Q: The target is the bacterial regulatory protein RecX: MTAKAAVNPVAAAFRFLAIRSHGISELKAKLKRKGFDDDAVISAVNHLIEIDAVNDERFAFEFAASRLRNKNWGPRKVAAELAARGVSQEIIGRVAGGVTHEREAELVKEALTKWFKKTACSTPLDRKAFAKAVRHLTGRGFGLDVTLDALRRLGDDEAS

The starting design is a 90-residue minibinder: MLKALLARMARGDNSPAIQAGLRRIARRLRRKIAALRRENRRVGSPHLADNIDNREALLEVVEDGQIPFPLKGRVLQAIVRYIDRNFGPV

The two are predicted to dock like this:
């Protein structure tokens, strides 16, 4: 992609969208930084919404899928980051709230496995290491119950 | 023909036939852009300038080999819909 600025906001928006998916708020912000006035930005984005070139629900599902799978984020962190990006609470509820307990349990196990490799911790975890793991996983947006469950199952596997 | 090609791209089809189709579209776009630029030098209007700029954006996306194919197909479909609606068929 050339870095040359477009003469109109719709063409500029397409160039942004070609790089990656965007939410509505982010796209508006980028167009404003290009120097388009507020009325031009609003009009361009409304056209893009009408033709389905930009869509917050599609963006949110794609964002969530990427972060849950590739970044080992829990659904609570996904929800917070979508909110920070201006996605409505209604959409966030469908996207982050749609993560089942079973799915979250799978994700926390993957995150815990990665954390063990990174920290080189041995099992069984002592009290200090257990607390550190809980803080780490909850800080990444995993629920406390699924986190404690995953850590307790780790202890059970060690005993067998 | 164009719409069918773009729909296949949106499904992830990156075969040699699709790539050949993109090269044909790029050649056609270049010819159309050149013609519109000549007209704009004679007549000069914001509508012609916007038409040119949107077709140039389309050409840039068509020729960019770095864009992941499902995204590329989706974006190309959107640009084509916009151009067809506002300026006439691609």
């Amino acid at each position: 992609m050339t870095a040359k600025a477009a003469v109109n906001p719709v063409a500029a928006a397409f160039r942004f969208l070609a790089i990656r998916s965007h939410g509505i708020s982010e796209l508006k912000a980028k167009l404003k930084r290009k120097g388009f006035d507020d009325d031009a930005v609003i009009s361009a984005v409304n056209h893009l919404i009408e033709i389905d070139a930009v869509n917050d629900e599609r963006f949110a599902f794609e964002f969530a899928a990427s972060r849950l799978r590739n970044k080992n984020w829990g659904p609570r962190k996904v929800a917070a980051e979508l909110a920070a990006r201006g996605v409505s609470q209604e959409i966030i509820g469908r996207v982050a709230g749609g993560v089942t307990h079973e799915r979250e349990a799978e994700l926390v196990k993957e995150a815990l496995t990665k954390w063990f490799k990174k920290t080189a911790c041995s099992t069984p975890l002592d009290r200090k290491a257990f607390a550190k793991a809980v803080r780490h996983l909850t800080g990444r947006g995993f629920g406390l119950d699924v986190t404690l469950d995953a850590l307790r199952r780790l202890g059970d596997d060690e005993a067998s | 023909m164009l719409k069918a090609l773009l729909a296949r791209m949106a499904r992830g089809d990156n075969s040699p036939a699709i790539q050949a189709g993109l090269r044909r579209i790029a050649r056609r776009l270049r010819r159309k852009i050149a013609a519109l630029r000549r007209e704009n030098r004679r007549v000069g209007s914001p509508h012609l300038a916007d038409n040119i700029d949107n077709r140039e954006a389309l050409l840039e996306v068509v020729e960019d080999g770095q864009i992941p194919f499902p995204l590329k197909g989706r974006v190309l479909q959107a640009i084509v819909r916009y151009i067809d609606r506002n300026f006439g068929p691609v």

Where do they meet?

A: The binder's third and fourth helices cover RecX's N-terminal region and a later stretch around Ile51. There the target offers nonpolar Val10, Ala11, Phe14, Ala18 and Ile51, alongside polar Asn8, Arg15 and Arg20. All structures and binding effects here are model predictions, and experiments might show otherwise.

Q: What does E60A do, in helix 3?

A: It is predicted to impair binding. Binder Glu60 lies against target Arg15 and forms a salt bridge with it. Alanine makes no lasting contact, and binder Ala57 also loses touch with Arg15. Either shorter reach or lost charge could be responsible. Glu60 stays.

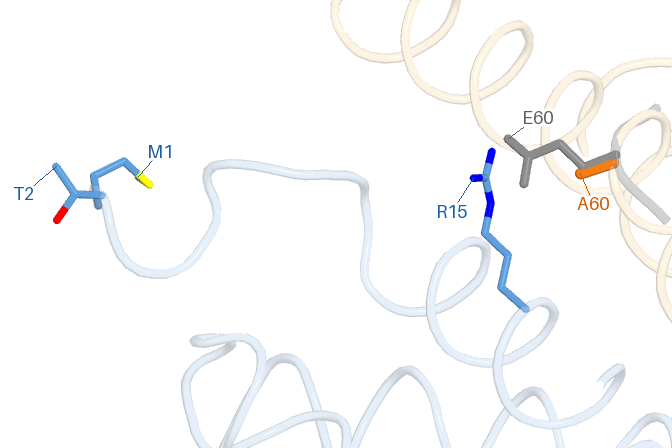
E60A near target Arg15, with the old side chain gray, the new one orange and target residues blue. Throughout, dashed lines are the polar contacts of just the one model drawn; only those that persist from model to model count as bonds in the text.

Q: How about L71K, in helix 4?

A: Predicted binding is impaired. Leucine rests against target Arg20. Lysine does too, adding a hydrogen bond to the backbone of target Ile19, but a positive charge beside arginine may cost more than that bond returns. The binder keeps Leu71.

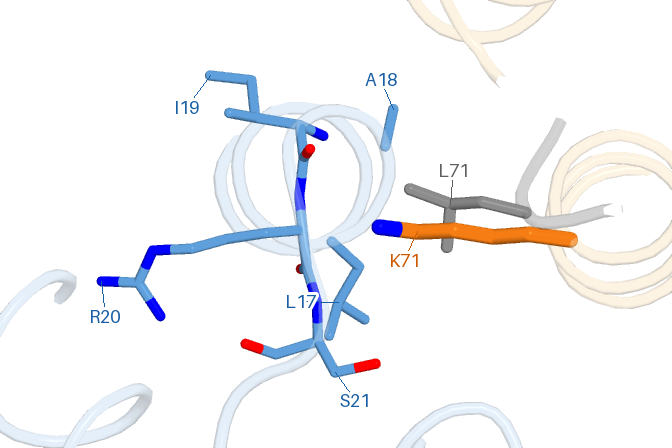
L71K with target Ile19 and Arg20.

Q: And I79L, in the same helix?

A: Binding is predicted to stay about the same. Both isomers touch target Phe14, which binder Ala78 now reaches too. Either shape seems to suit the ring, and Ile79 remains.

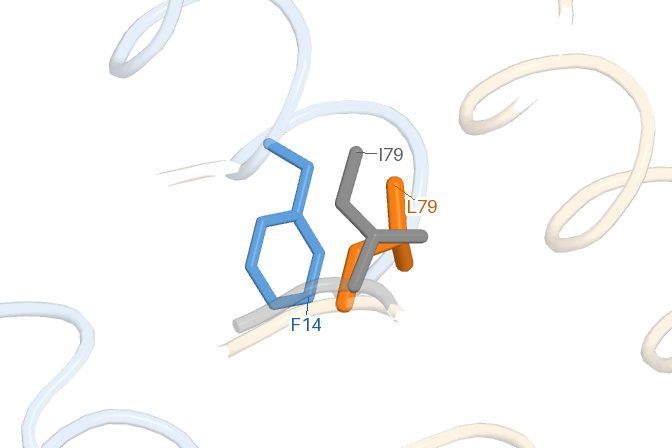
I79L beside target Phe14.

Q: What happens with D53W, in helix 3?

A: It is predicted to impair binding severely. Binder Asp53 hydrogen-bonds to the target backbone at Val7 and Asn8, bonds to Asn8's side chain and pairs with Arg15. With tryptophan, no reliable complex emerges. A large neutral ring probably cannot fit or satisfy this polar spot, so the mutation is dropped.

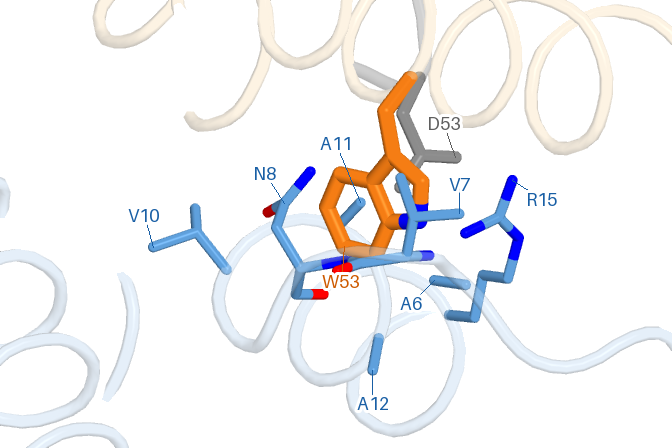
D53W laid onto the earlier design's pose, near target Val7, Asn8 and Arg15.

Q: What about D53E?

A: This is predicted to improve binding. Glutamate keeps the Arg15 salt bridge and the bond to Asn8's backbone, gives up the other hydrogen bonds and reaches target Ala11. Binder Asp50 gains a hydrogen bond to Asn8 and Arg81 settles against target Ile51, while Ile67 eases away from target Ala18. The extra methylene may place the same charge more comfortably. This becomes the best design so far.

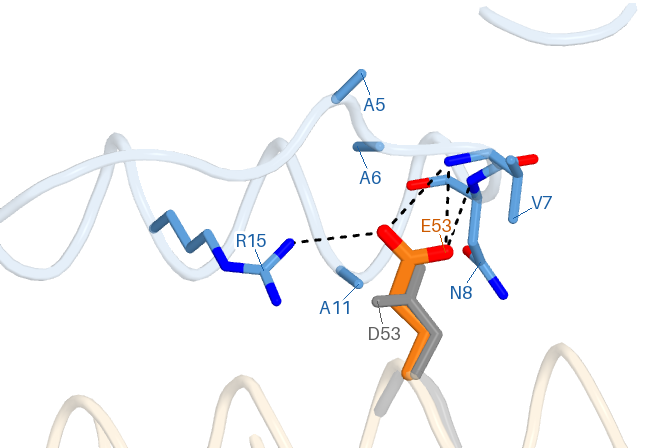
D53E with target Asn8, Ala11 and Arg15.

Q: How does I79V compare with that design?

A: The prediction is impaired binding. Valine still meets target Phe14, so the contacts offer no clear explanation. Being a carbon smaller than isoleucine or leucine, it may fill the space less well. Ile79 is retained.

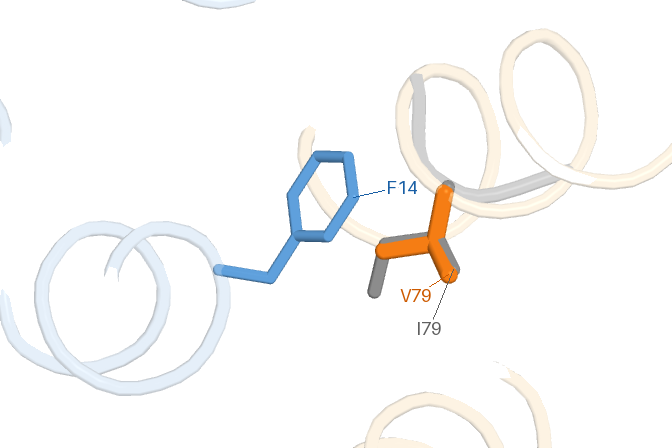
I79V beside target Phe14.

Q: What comes of Y82A, in helix 4?

A: Binding is predicted to be greatly impaired. Binder Tyr82 spans target Val10, Phe14 and His47, and with alanine the binder has no dependable placement. Removing the ring probably uncovers a central nonpolar patch. Tyrosine stays.

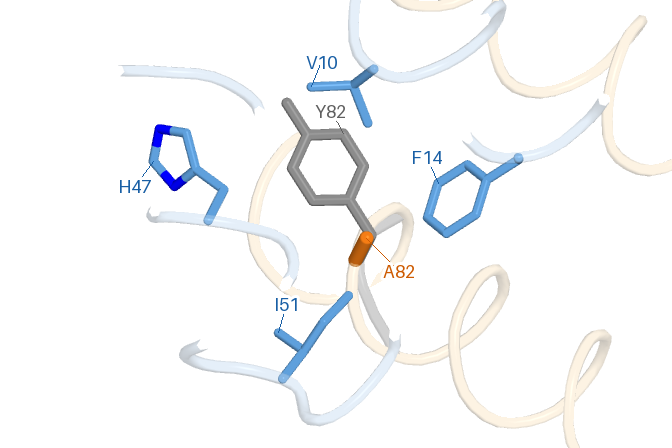
Y82A laid onto the earlier design's pose, with target Val10, Phe14, His47 and Ile51.

Q: And D50L, in helix 3?

A: It is predicted to impair binding. Leucine touches target Asn8 without aspartate's hydrogen bond, and binder Glu53 loses its salt bridge to target Arg15. A nonpolar group seems poorly suited to this polar edge, and Asp50 is kept.

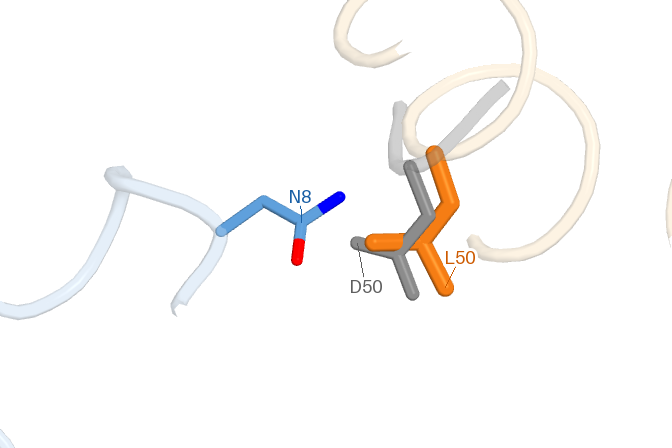
D50L beside target Asn8.

Q: What does E53F do?

A: A large impairment of binding is predicted. Phenylalanine cannot reproduce glutamate's links to target Asn8's backbone and Arg15, and the modelled complex becomes uncertain. As with tryptophan, added bulk and lost charge may both contribute. Glu53 remains.

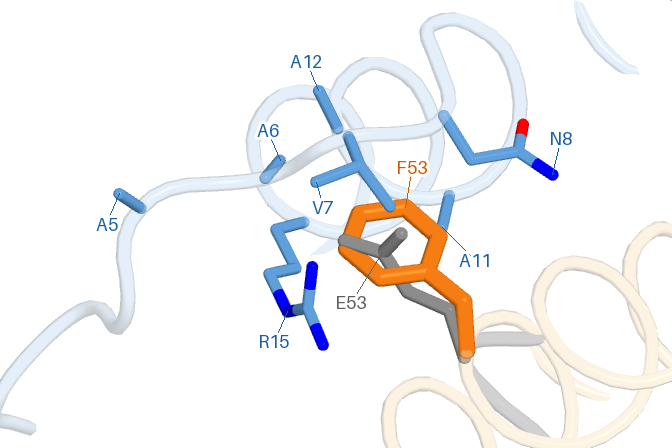
E53F laid onto the earlier design's pose, near target Asn8, Ala11 and Arg15.

Q: How does I67L fare, in the loop between helices 3 and 4?

A: Predicted binding is impaired. Isoleucine only grazes target Ala18, whereas leucine lies against both Ala18 and Ile19. That added contact doesn't account for the result, and the binder keeps Ile67.

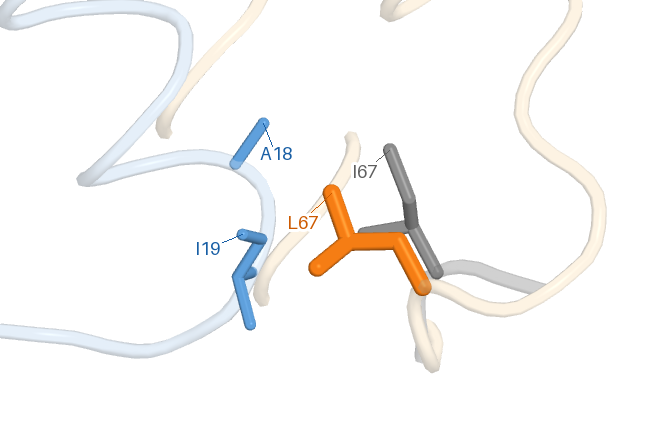
I67L with target Ala18 and Ile19.

Q: What about D50E?

A: Predicted binding is essentially unchanged. Glutamate touches target Asn8 without the hydrogen bond, and binder Arg85 loses a salt bridge to the target's own Glu50. Taken with the leucine result, this suggests that acidic or polar character matters more here than that particular hydrogen bond. Asp50 stays.

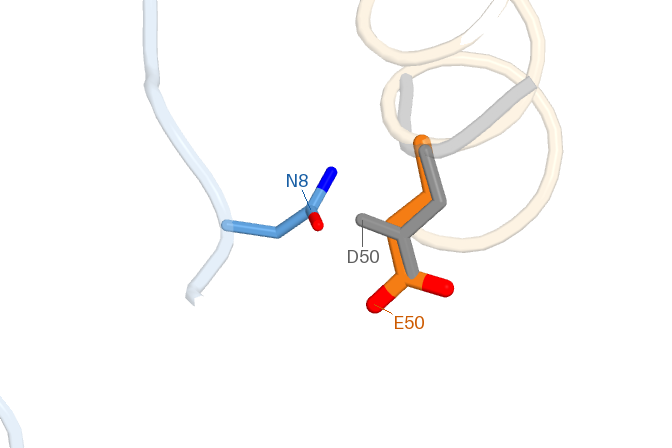
D50E beside target Asn8.

Q: And A57V, in helix 3?

A: The mutation is predicted to improve binding. Alanine touches target Ala11 and Arg15, and valine extends that contact to Phe14, plausibly filling a small nonpolar gap. The gain comes despite looser packing of binder Glu60, Val75 and Arg85 against target Arg15, Leu17 and Ile51, respectively. Val57 joins Glu53 in the best design so far.

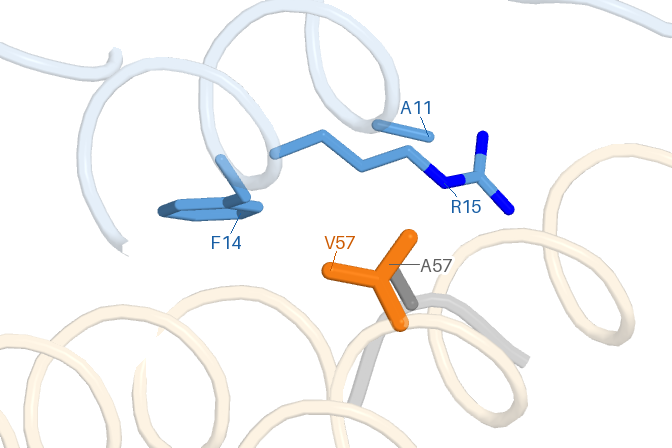
A57V with target Ala11, Phe14 and Arg15.

Q: What happens with N54L, one turn earlier?

A: Binding is predicted to improve. Asparagine only brushes target Asn8, Val10, Ala11 and Phe14, while leucine sits against Asn8, Ala11 and Phe14. A hydrocarbon side chain probably suits this largely nonpolar surface better than an amide. Binder Ala78 also meets Phe14, and Glu56 forms a salt bridge with target Lys4, although binder Arg37 brings a like charge near that lysine. Leu54 is carried forward.

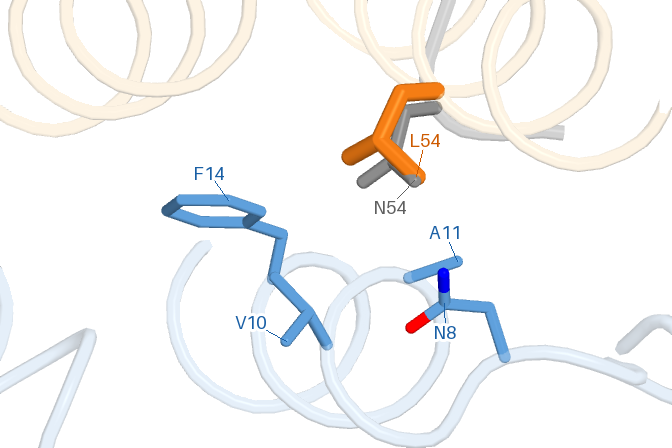
N54L with target Asn8, Val10, Ala11 and Phe14.

Q: How about Y82Q?

A: It is predicted to impair binding sharply. Glutamine still touches target Val10, Phe14 and His47, even hydrogen-bonding to His47, but loses tyrosine's contact with Ile51. Binder Asp50 and Leu54 also stop packing against target Asn8. Together with the alanine result, this points to a need for a broad ring surface. Tyr82 is kept.

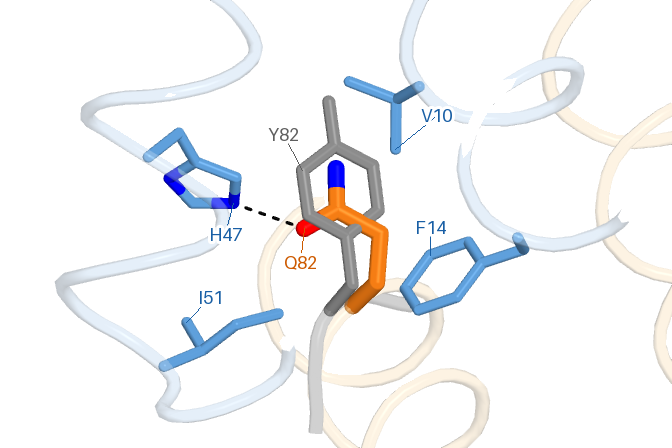
Y82Q with target Val10, Phe14, His47 and Ile51.

Q: What does D64S do, in the loop after helix 3?

A: No real change in binding is predicted. Neither side chain holds a contact with RecX, which probably explains it, though binder Ile67 regains its packing against target Ala18. Asp64 remains.

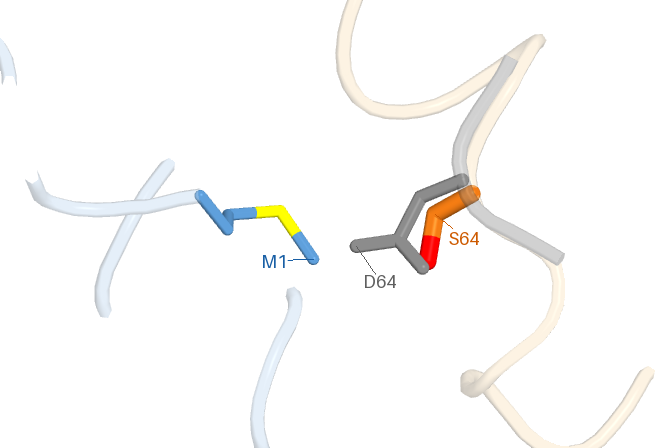
D64S with target Met1.

Q: And A78F, in helix 4?

A: Binding is predicted to stay roughly level. Phenylalanine keeps alanine's contacts with target Phe14 and Ala53 and adds Asp52, while binder Arg81 meets target Ile51. However, binder Leu71 and Arg74 stop packing against target Arg20 and Arg58, respectively. Gains and losses may cancel, and Ala78 stays.

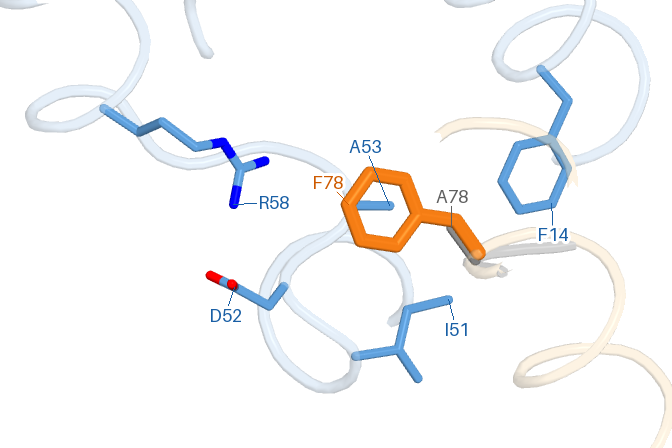
A78F with target Phe14, Ile51, Asp52, Ala53 and Arg58.

Q: What comes of E60K?

A: Predicted binding is about the same. Lysine loses the salt bridge to target Arg15 and makes no stable contact, and binder Glu56 parts from target Lys4. The contacts don't explain why this is tolerated when alanine was not. A long side chain may matter more than its charge, or the mutations adopted since may make this position less important. Glu60 is retained.

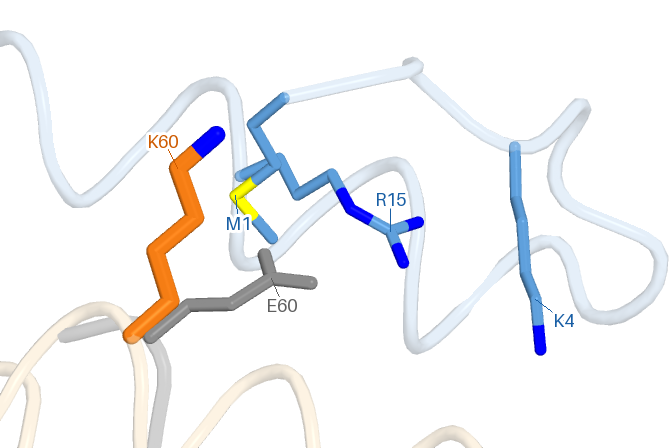
E60K with target Met1, Lys4 and Arg15.

Q: Which design is best overall?

A: The one carrying D53E+N54L+A57V, which is predicted to bind far better than the start, with a confidently modelled interface.

Its sequence is: MLKALLARMARGDNSPAIQAGLRRIARRLRRKIAALRRENRRVGSPHLADNIELREVLLEVVEDGQIPFPLKGRVLQAIVRYIDRNFGPV

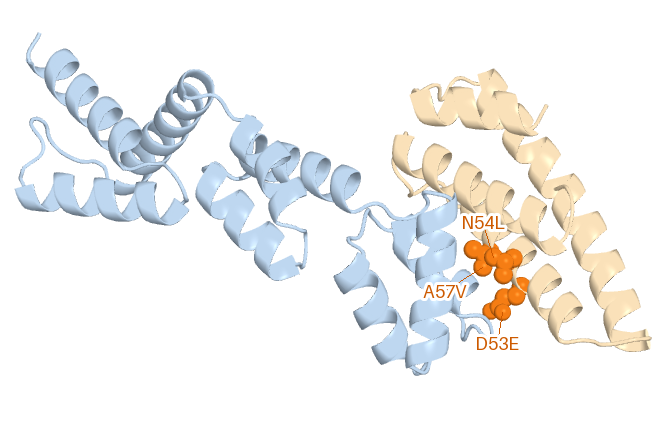
The final complex, with RecX pale blue, the binder pale orange and the side chains changed by D53E+N54L+A57V as orange spheres.

Q: What does this target want from a binder?

A: The predictions favor nonpolar cover around target Phe14 and Ala11: leucine at binder position 54, valine at 57 and isoleucine or leucine at 79. Binder Tyr82 appears central, laying its ring across target Val10, Phe14, His47 and Ile51.

At the polar edge, they favor an acid at binder position 53, preferably glutamate, to link the target's backbone near Asn8 with Arg15. Either acid serves at binder position 50. Leucine is preferred to lysine at 71, and isoleucine to leucine at 67, while 64 and 78 tolerate the substitutions tried.

The predictions argue most strongly against aromatic rings at binder position 53 and against replacing Tyr82 with alanine or glutamine. They also disfavor leucine at 50, alanine at 60 and valine at 79. An extra hydrogen bond or contact alone does not ensure better predicted binding.